# Reading a Glutamate-Lined Helix: A Nanobody Against a MoaD/ThiS Family Protein

Two glutamates sit side by side on a helix of this target, next to a run of leucines and alanines. Any binder landing here has to deal with negative charge and greasy surface at once. The target is a MoaD/ThiS family protein from Pyrodictiaceae, and the sequence below may be only one domain of it. Proteins of this family are small sulfur carriers with a ubiquitin-like fold.

Target sequence: MNVLVNSNYYLRKLREGRLANINRQSQQDNTTIEVEVIGSLSAKLRTTKLVFSVKGRITVEELLALLANKLTSIFHNARPKPGILIFINGRDYRVYSKDELLGDRLKVVIIQVFHGG

The glutamates are E61 and E62. Further along the helix come L64, A65, L66, A68 and N69. Beside it lie the strand residues V54 and K55, the loop residues G56 to I58, and a second loop running from F75 to R79.

The binder is a nanobody, which meets its target through three loops: CDR1, CDR2 and CDR3. Its residues are numbered straight along the chain, not by an antibody scheme.

Starting nanobody: EVQLLESGGGLVQPGGSLRLSCAASGRTEFLLFMGWFRQAPGKGREFVATIVTGSGSTYYGDSVKGRFTISRDNSKNTAYLQMNSLRAEDTAVYYCAARSSLSDVVNRPELYKYWGQGTQVTVSS

Every structure and every verdict here was computed; nobody has measured binding, so all of them are predictions. Each mutant was compared with the reference, meaning the best design up to that point. The starting nanobody was the first reference, and the model could not place it reliably on the target.

## CDR1 and CDR2 near the helix and the N77 loop

The first mutant carried L31→M in CDR1 and L102→F in CDR3. With no trustworthy placement for the reference, the old contacts of these two leucines were unknown. The pair was computed to be neutral, and the reference stayed. Neither M31 nor F102 could be placed reliably either. Both mutations swapped one hydrophobic side chain for another, which may be why so little changed.

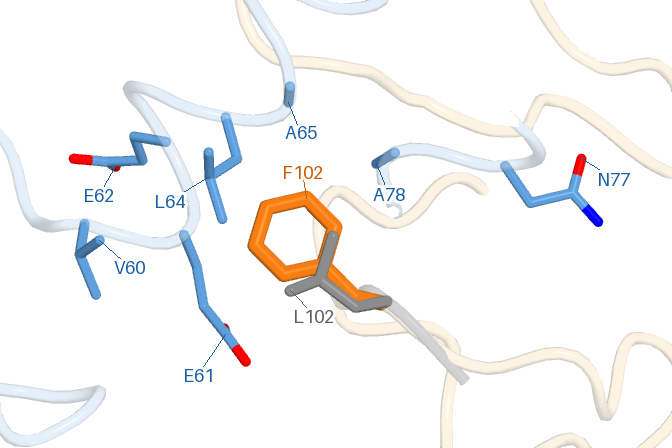
L102→F near the target's E61, E62, L64 and A65, with the old side chain gray, the new one orange and the target's residues blue; the old binder is laid onto the new pose. Here and below, any dashes link polar atoms that lie close in one sampled model; the description keeps to bonds found in a majority of the models.

The next mutant combined F33→Y in CDR1 with S55→D in CDR2. Again, the old contacts could not be read. Together the two mutations were computed to be favorable, and this mutant became the reference. The side chains of Y33 and D55 now each formed a hydrogen bond to the backbone of the target's N77, and Y33 also lay against A78. Both new side chains brought polar groups that their predecessors lacked or held on a shorter arm, a likely advantage beside exposed backbone. The pair does not show which mutation mattered more.

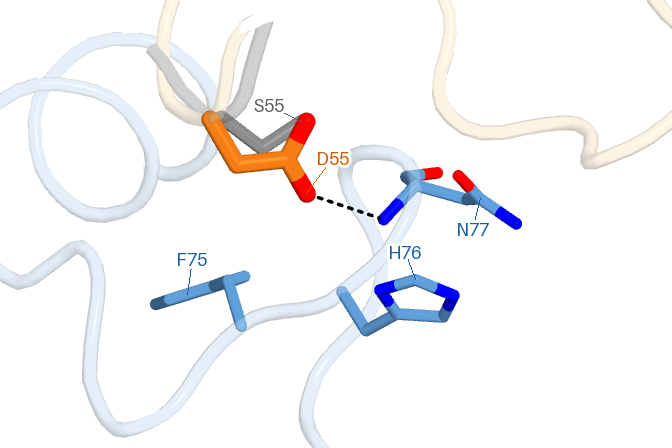
S55→D near the target's F75, H76 and N77.

L32→A, also in CDR1, came alone. In the reference, L32 nestled against A65 on the target's helix and A78 on its loop. Trimming it to alanine was computed to be strongly favorable, and the mutant became the reference. A32 kept only light contact with A65 and A78, yet contacts appeared elsewhere: V52 and Y59 of the binder now rested against N77, and D55 gained a hydrogen bond to H76. The smaller side chain probably let the nanobody settle closer around that loop.

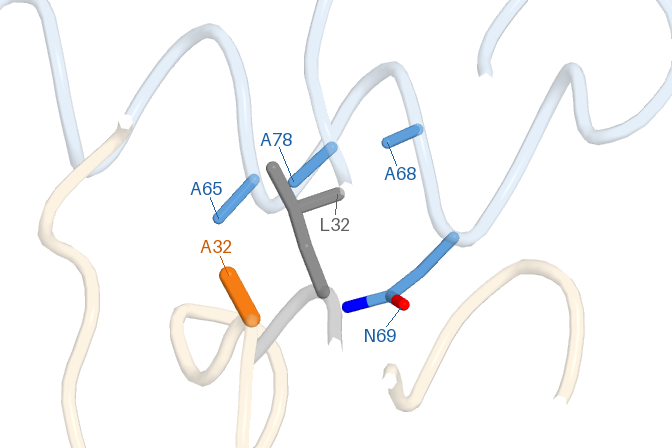
L32→A near the target's A65, A68, N69 and A78.

## CDR1 and CDR3 along the E61–E62 helix

Three mutations came next: F30→N and Y33→G in CDR1, and V52→I in CDR2. F30 had covered V54, I58, E62 and L66 of the target, Y33 held the backbone of N77, and V52 leaned on N77's side. Against the reference, the trio was computed to be strongly unfavorable, so it was dropped. None of the three new residues could be placed with confidence. Polar N30 probably suited the greasy trio of V54, I58 and L66 poorly, but the loss cannot be divided among the mutations.

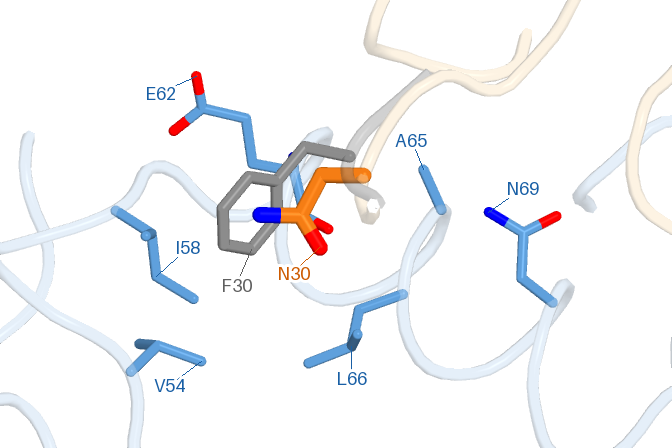
F30→N near the target's V54, I58, E62 and L66, with the mutant laid onto the earlier design's pose.

S101→M tested CDR3 by itself. S101 had only a light touch on the target's E61. The larger methionine was computed to be strongly unfavorable, and the reference held. M101 did gain contact with E61 and K98, but the neighboring L102 lost the hydrogen bond its backbone had made to R79. The extra bulk likely disturbed the loop, costing more than the new contacts returned.

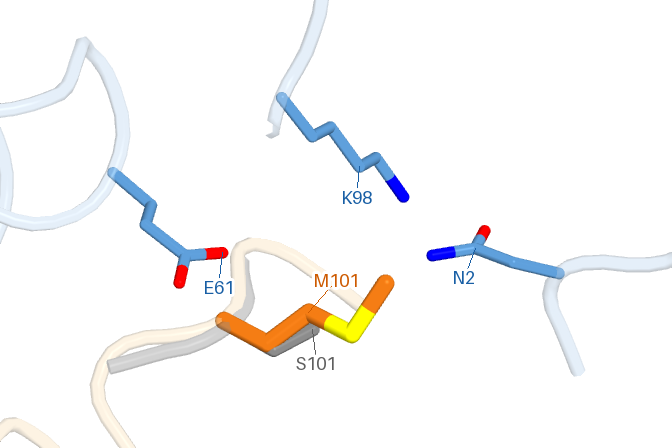
S101→M near the target's N2, E61 and K98.

Another trio changed F30→L and L31→F in CDR1 and G54→K in CDR2. F30 still covered V54, I58, E62 and L66, while L31 and G54 each offered a backbone hydrogen bond to the target's N69. Computed to be strongly unfavorable as a set, these mutations were not carried forward. The model lost a reliable placement for all three. One possible reason is that large side chains at 31 and 54 crowded the backbone contacts with N69, though the set cannot prove it.

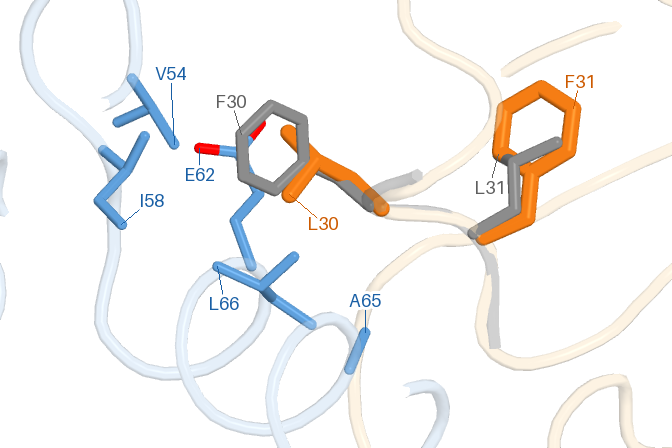
F30→L and L31→F near the target's V54, I58, E62 and L66, with the mutant laid onto the earlier design's pose.

At S100 in CDR3, the mutation was S100→Y. The serine had lightly touched both E61 and E62. Relative to the reference, tyrosine was computed to be strongly unfavorable, and the serine stayed. Y100 had no dependable position in the model. Its bulky ring was probably too large for the space where a small serine had sat beside the helix.

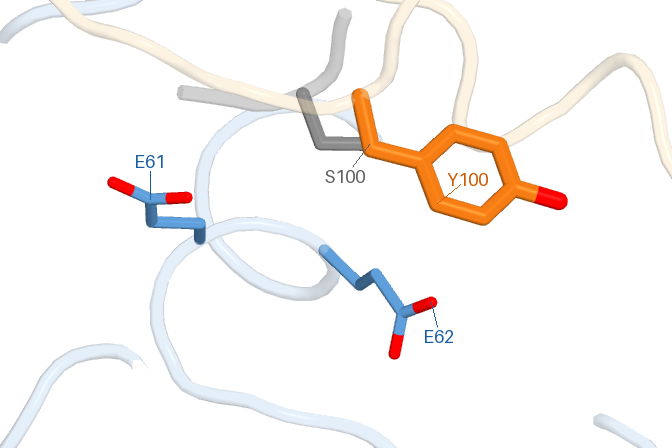
S100→Y near the target's E61 and E62.

## The N77 loop, the K55 strand and the edge of CDR3

Y33→N returned to CDR1, this time without companions. Y33's side chain was still hydrogen-bonded to the backbone of N77. Asparagine was computed to be unfavorable, a plain loss rather than a large one, and the reference was unchanged. N33 made no lasting contact with the target, and Y59 also lost its hold on N77. Asparagine is polar too, but it is shorter and has no ring, so it probably could not do the tyrosine's job.

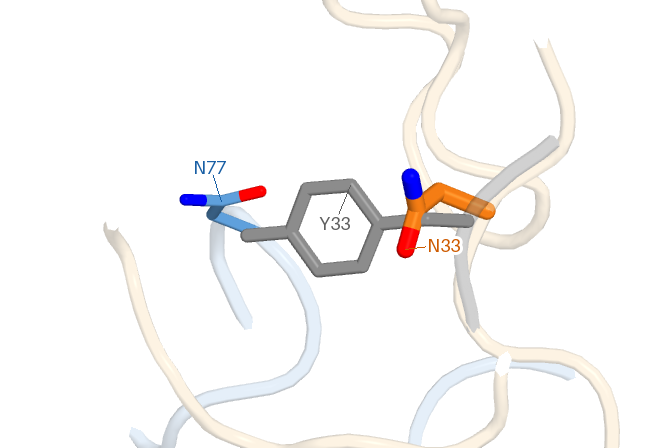
Y33→N near the target's N77.

K113→M lay toward the end of CDR3, where the lysine had no lasting contact with the target. Even so, the mutation was computed to be strongly unfavorable, and K113 was retained. M113 touched nothing steadily either, but the whole binding pose shifted. The contacts do not explain why.

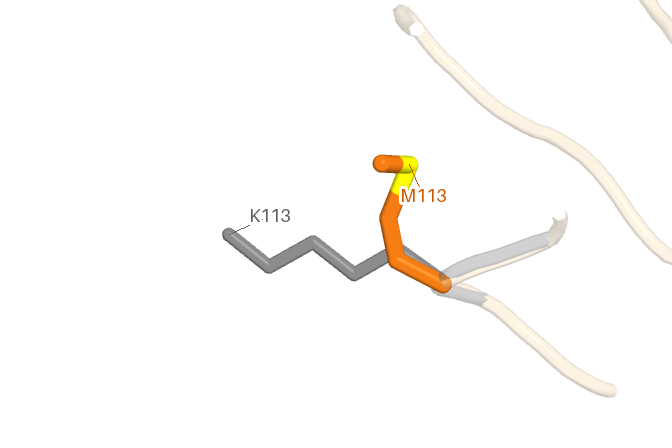
K113→M, with the old binder laid onto the new pose and no target residue close enough to be drawn.

The following mutant joined R27→S in CDR1, T53→V in CDR2 and D104→I in CDR3. R27's side chain had a hydrogen bond to the backbone of the target's K55, T53 had one to N69, and D104 had no lasting contact. The combination was computed to be strongly unfavorable, leaving the reference in place. All three new residues lacked a trustworthy position. Short S27 probably could not reach as far as arginine, but no single mutation can be blamed.

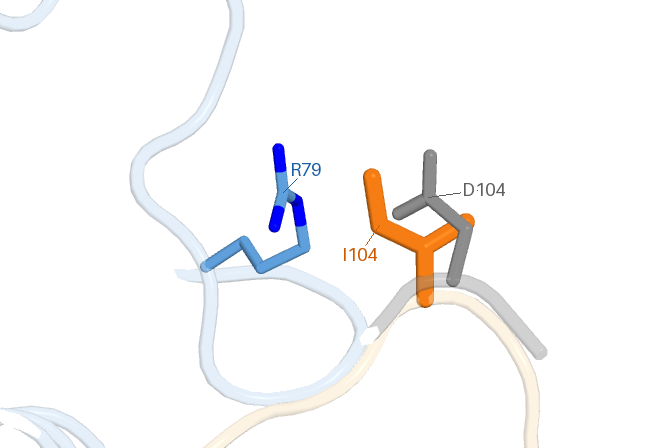
D104→I near the target's R79, with the mutant laid onto the earlier design's pose.

## E62, N69 and the surfaces around them

Next came F30→L in CDR1, T53→V in CDR2 and L102→T in CDR3. F30 covered its patch of V54, I58, E62 and L66, and T53 was hydrogen-bonded to N69. L102 lay against E61, L64 and A78 while its backbone bonded to E61 and R79. This trio was computed to be favorable, and it became the reference. L30 now touched only E62, and V53 rested against N69. T102 kept both backbone bonds and its contact with A78, and added a hydrogen bond to E61. R27 gained a bond to the backbone of R57 and a salt bridge with E62, an attraction of opposite charges that likely helped. The credit belongs to the set.

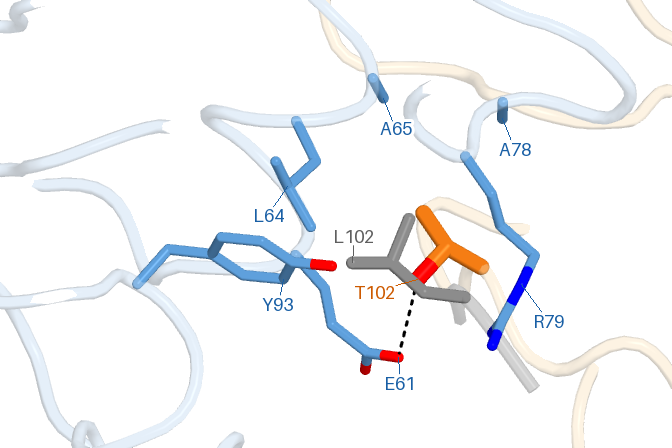
L102→T near the target's E61, L64, A78 and R79.

L30→K, S57→L and S100→K were then combined, in CDR1, CDR2 and CDR3. L30 and S100 both lay against E62, and S57 just grazed H76 and N77. Despite the two added positive charges, the mutant was computed to be strongly unfavorable and was set aside. None of the new side chains found a dependable place. Opposite charge near E62 was evidently not enough here, and the contacts do not show which mutation did the damage.

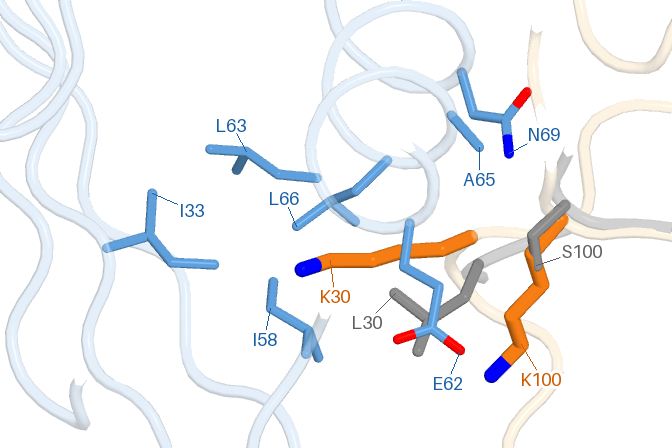
L30→K and S100→K near the target's I58, E62, A65 and L66, with the mutant laid onto the earlier design's pose.

D55→G isolated a CDR2 position. D55's side chain was hydrogen-bonded to H76 and to the backbone of N77. Removing it was computed to be neutral, so the reference kept its aspartate. G55 made no lasting contact, while T102 gained contacts with E61 and L64. Those gains may have offset the lost bonds.

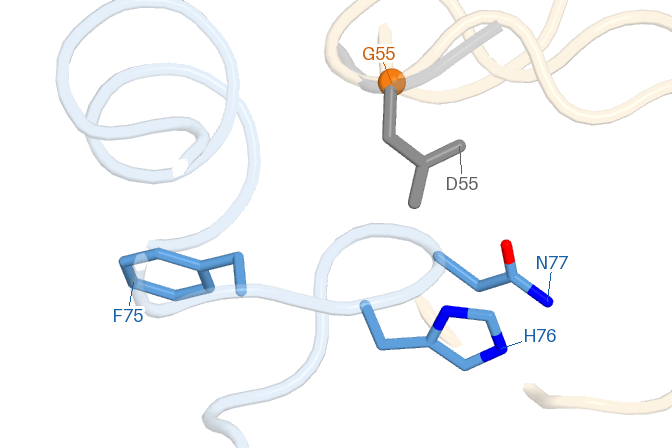
D55→G near the target's F75, H76 and N77.

L30→E put a negative charge where L30 had rested against E62. Compared with the reference, it was computed to be strongly unfavorable, and leucine remained. E30 held no lasting contact, and the nanobody took up a different pose. Repulsion between like charges is the probable reason.

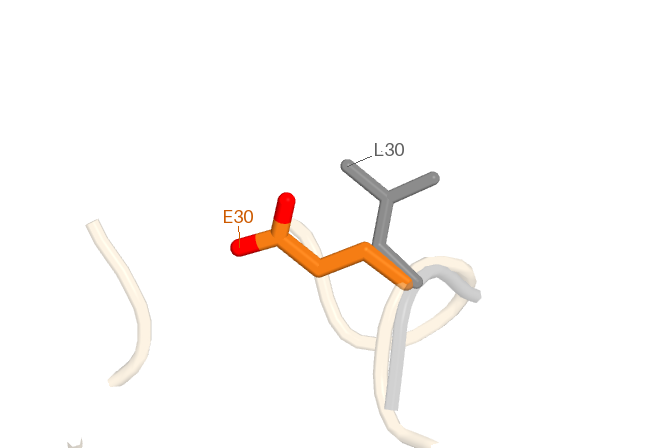
L30→E, with the old binder laid onto the new pose and no target residue close enough to be drawn.

The last mutant paired R27→E in CDR1 with Y59→T in CDR2. R27 bonded to the backbone of K55 and R57 and formed the salt bridge with E62; Y59 both lay against N77 and hydrogen-bonded to it. The pair was computed to be strongly unfavorable, and the reference survived. Neither new residue kept a lasting contact, and the pose shifted. Reversing the charge opposite E62 probably hurt, though the share due to Y59→T is unknown.

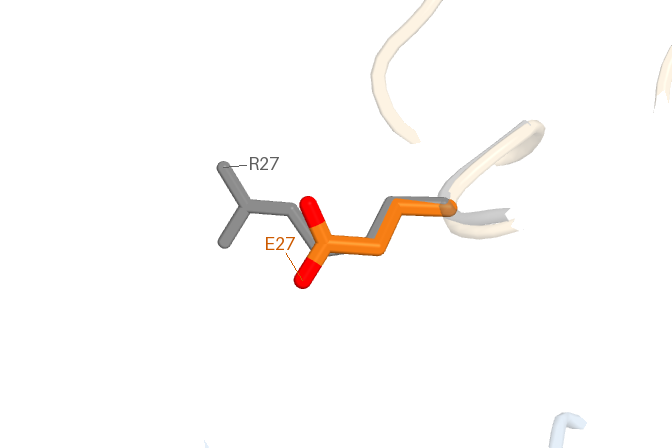
R27→E, with the old binder laid onto the new pose and no target residue close enough to be drawn.

The overall best was therefore the mutant that brought in L30, V53 and T102, on top of the earlier A32, Y33 and D55. It was computed to be strongly favorable against the starting nanobody, with a confidently modelled interface.

Final nanobody: EVQLLESGGGLVQPGGSLRLSCAASGRTELLAYMGWFRQAPGKGREFVATIVVGDGSTYYGDSVKGRFTISRDNSKNTAYLQMNSLRAEDTAVYYCAARSSTSDVVNRPELYKYWGQGTQVTVSS

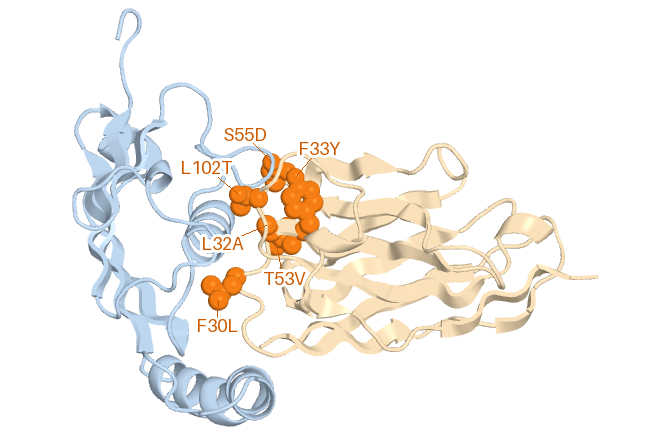
The whole final complex, with the target pale blue, the binder pale orange and the side chains that differ from the start shown as orange spheres.

## What this target wants from a binder

The predictions favor a positive side chain facing E62, and R27 filled that role while also holding the backbone of K55 and R57. Both mutants that lost this arginine fared badly, though always with other changes. Position 30 favors a hydrophobic side chain: F and L both appeared in successful designs, while E failed alone and N and K failed in company.

Around N77, the predictions favor tyrosine at 33, since asparagine there was a loss on its own. Y59 also looks worth keeping, with less certainty. D55 is optional: its hydrogen bonds could be removed at no predicted cost.

Near N69, the backbones of L31 and G54 supply hydrogen bonds, so bulk at either position is a risk, though not one tested alone. Position 53 accepted valine in place of threonine within a successful set. At 32, small alanine was clearly preferred to leucine.

In CDR3, small residues are the safer choice beside the glutamates. S100 and S101 each lost heavily when enlarged alone, and T102 can bond to E61 while keeping its backbone links. Finally, K113 is best left alone, even though its importance remains unexplained.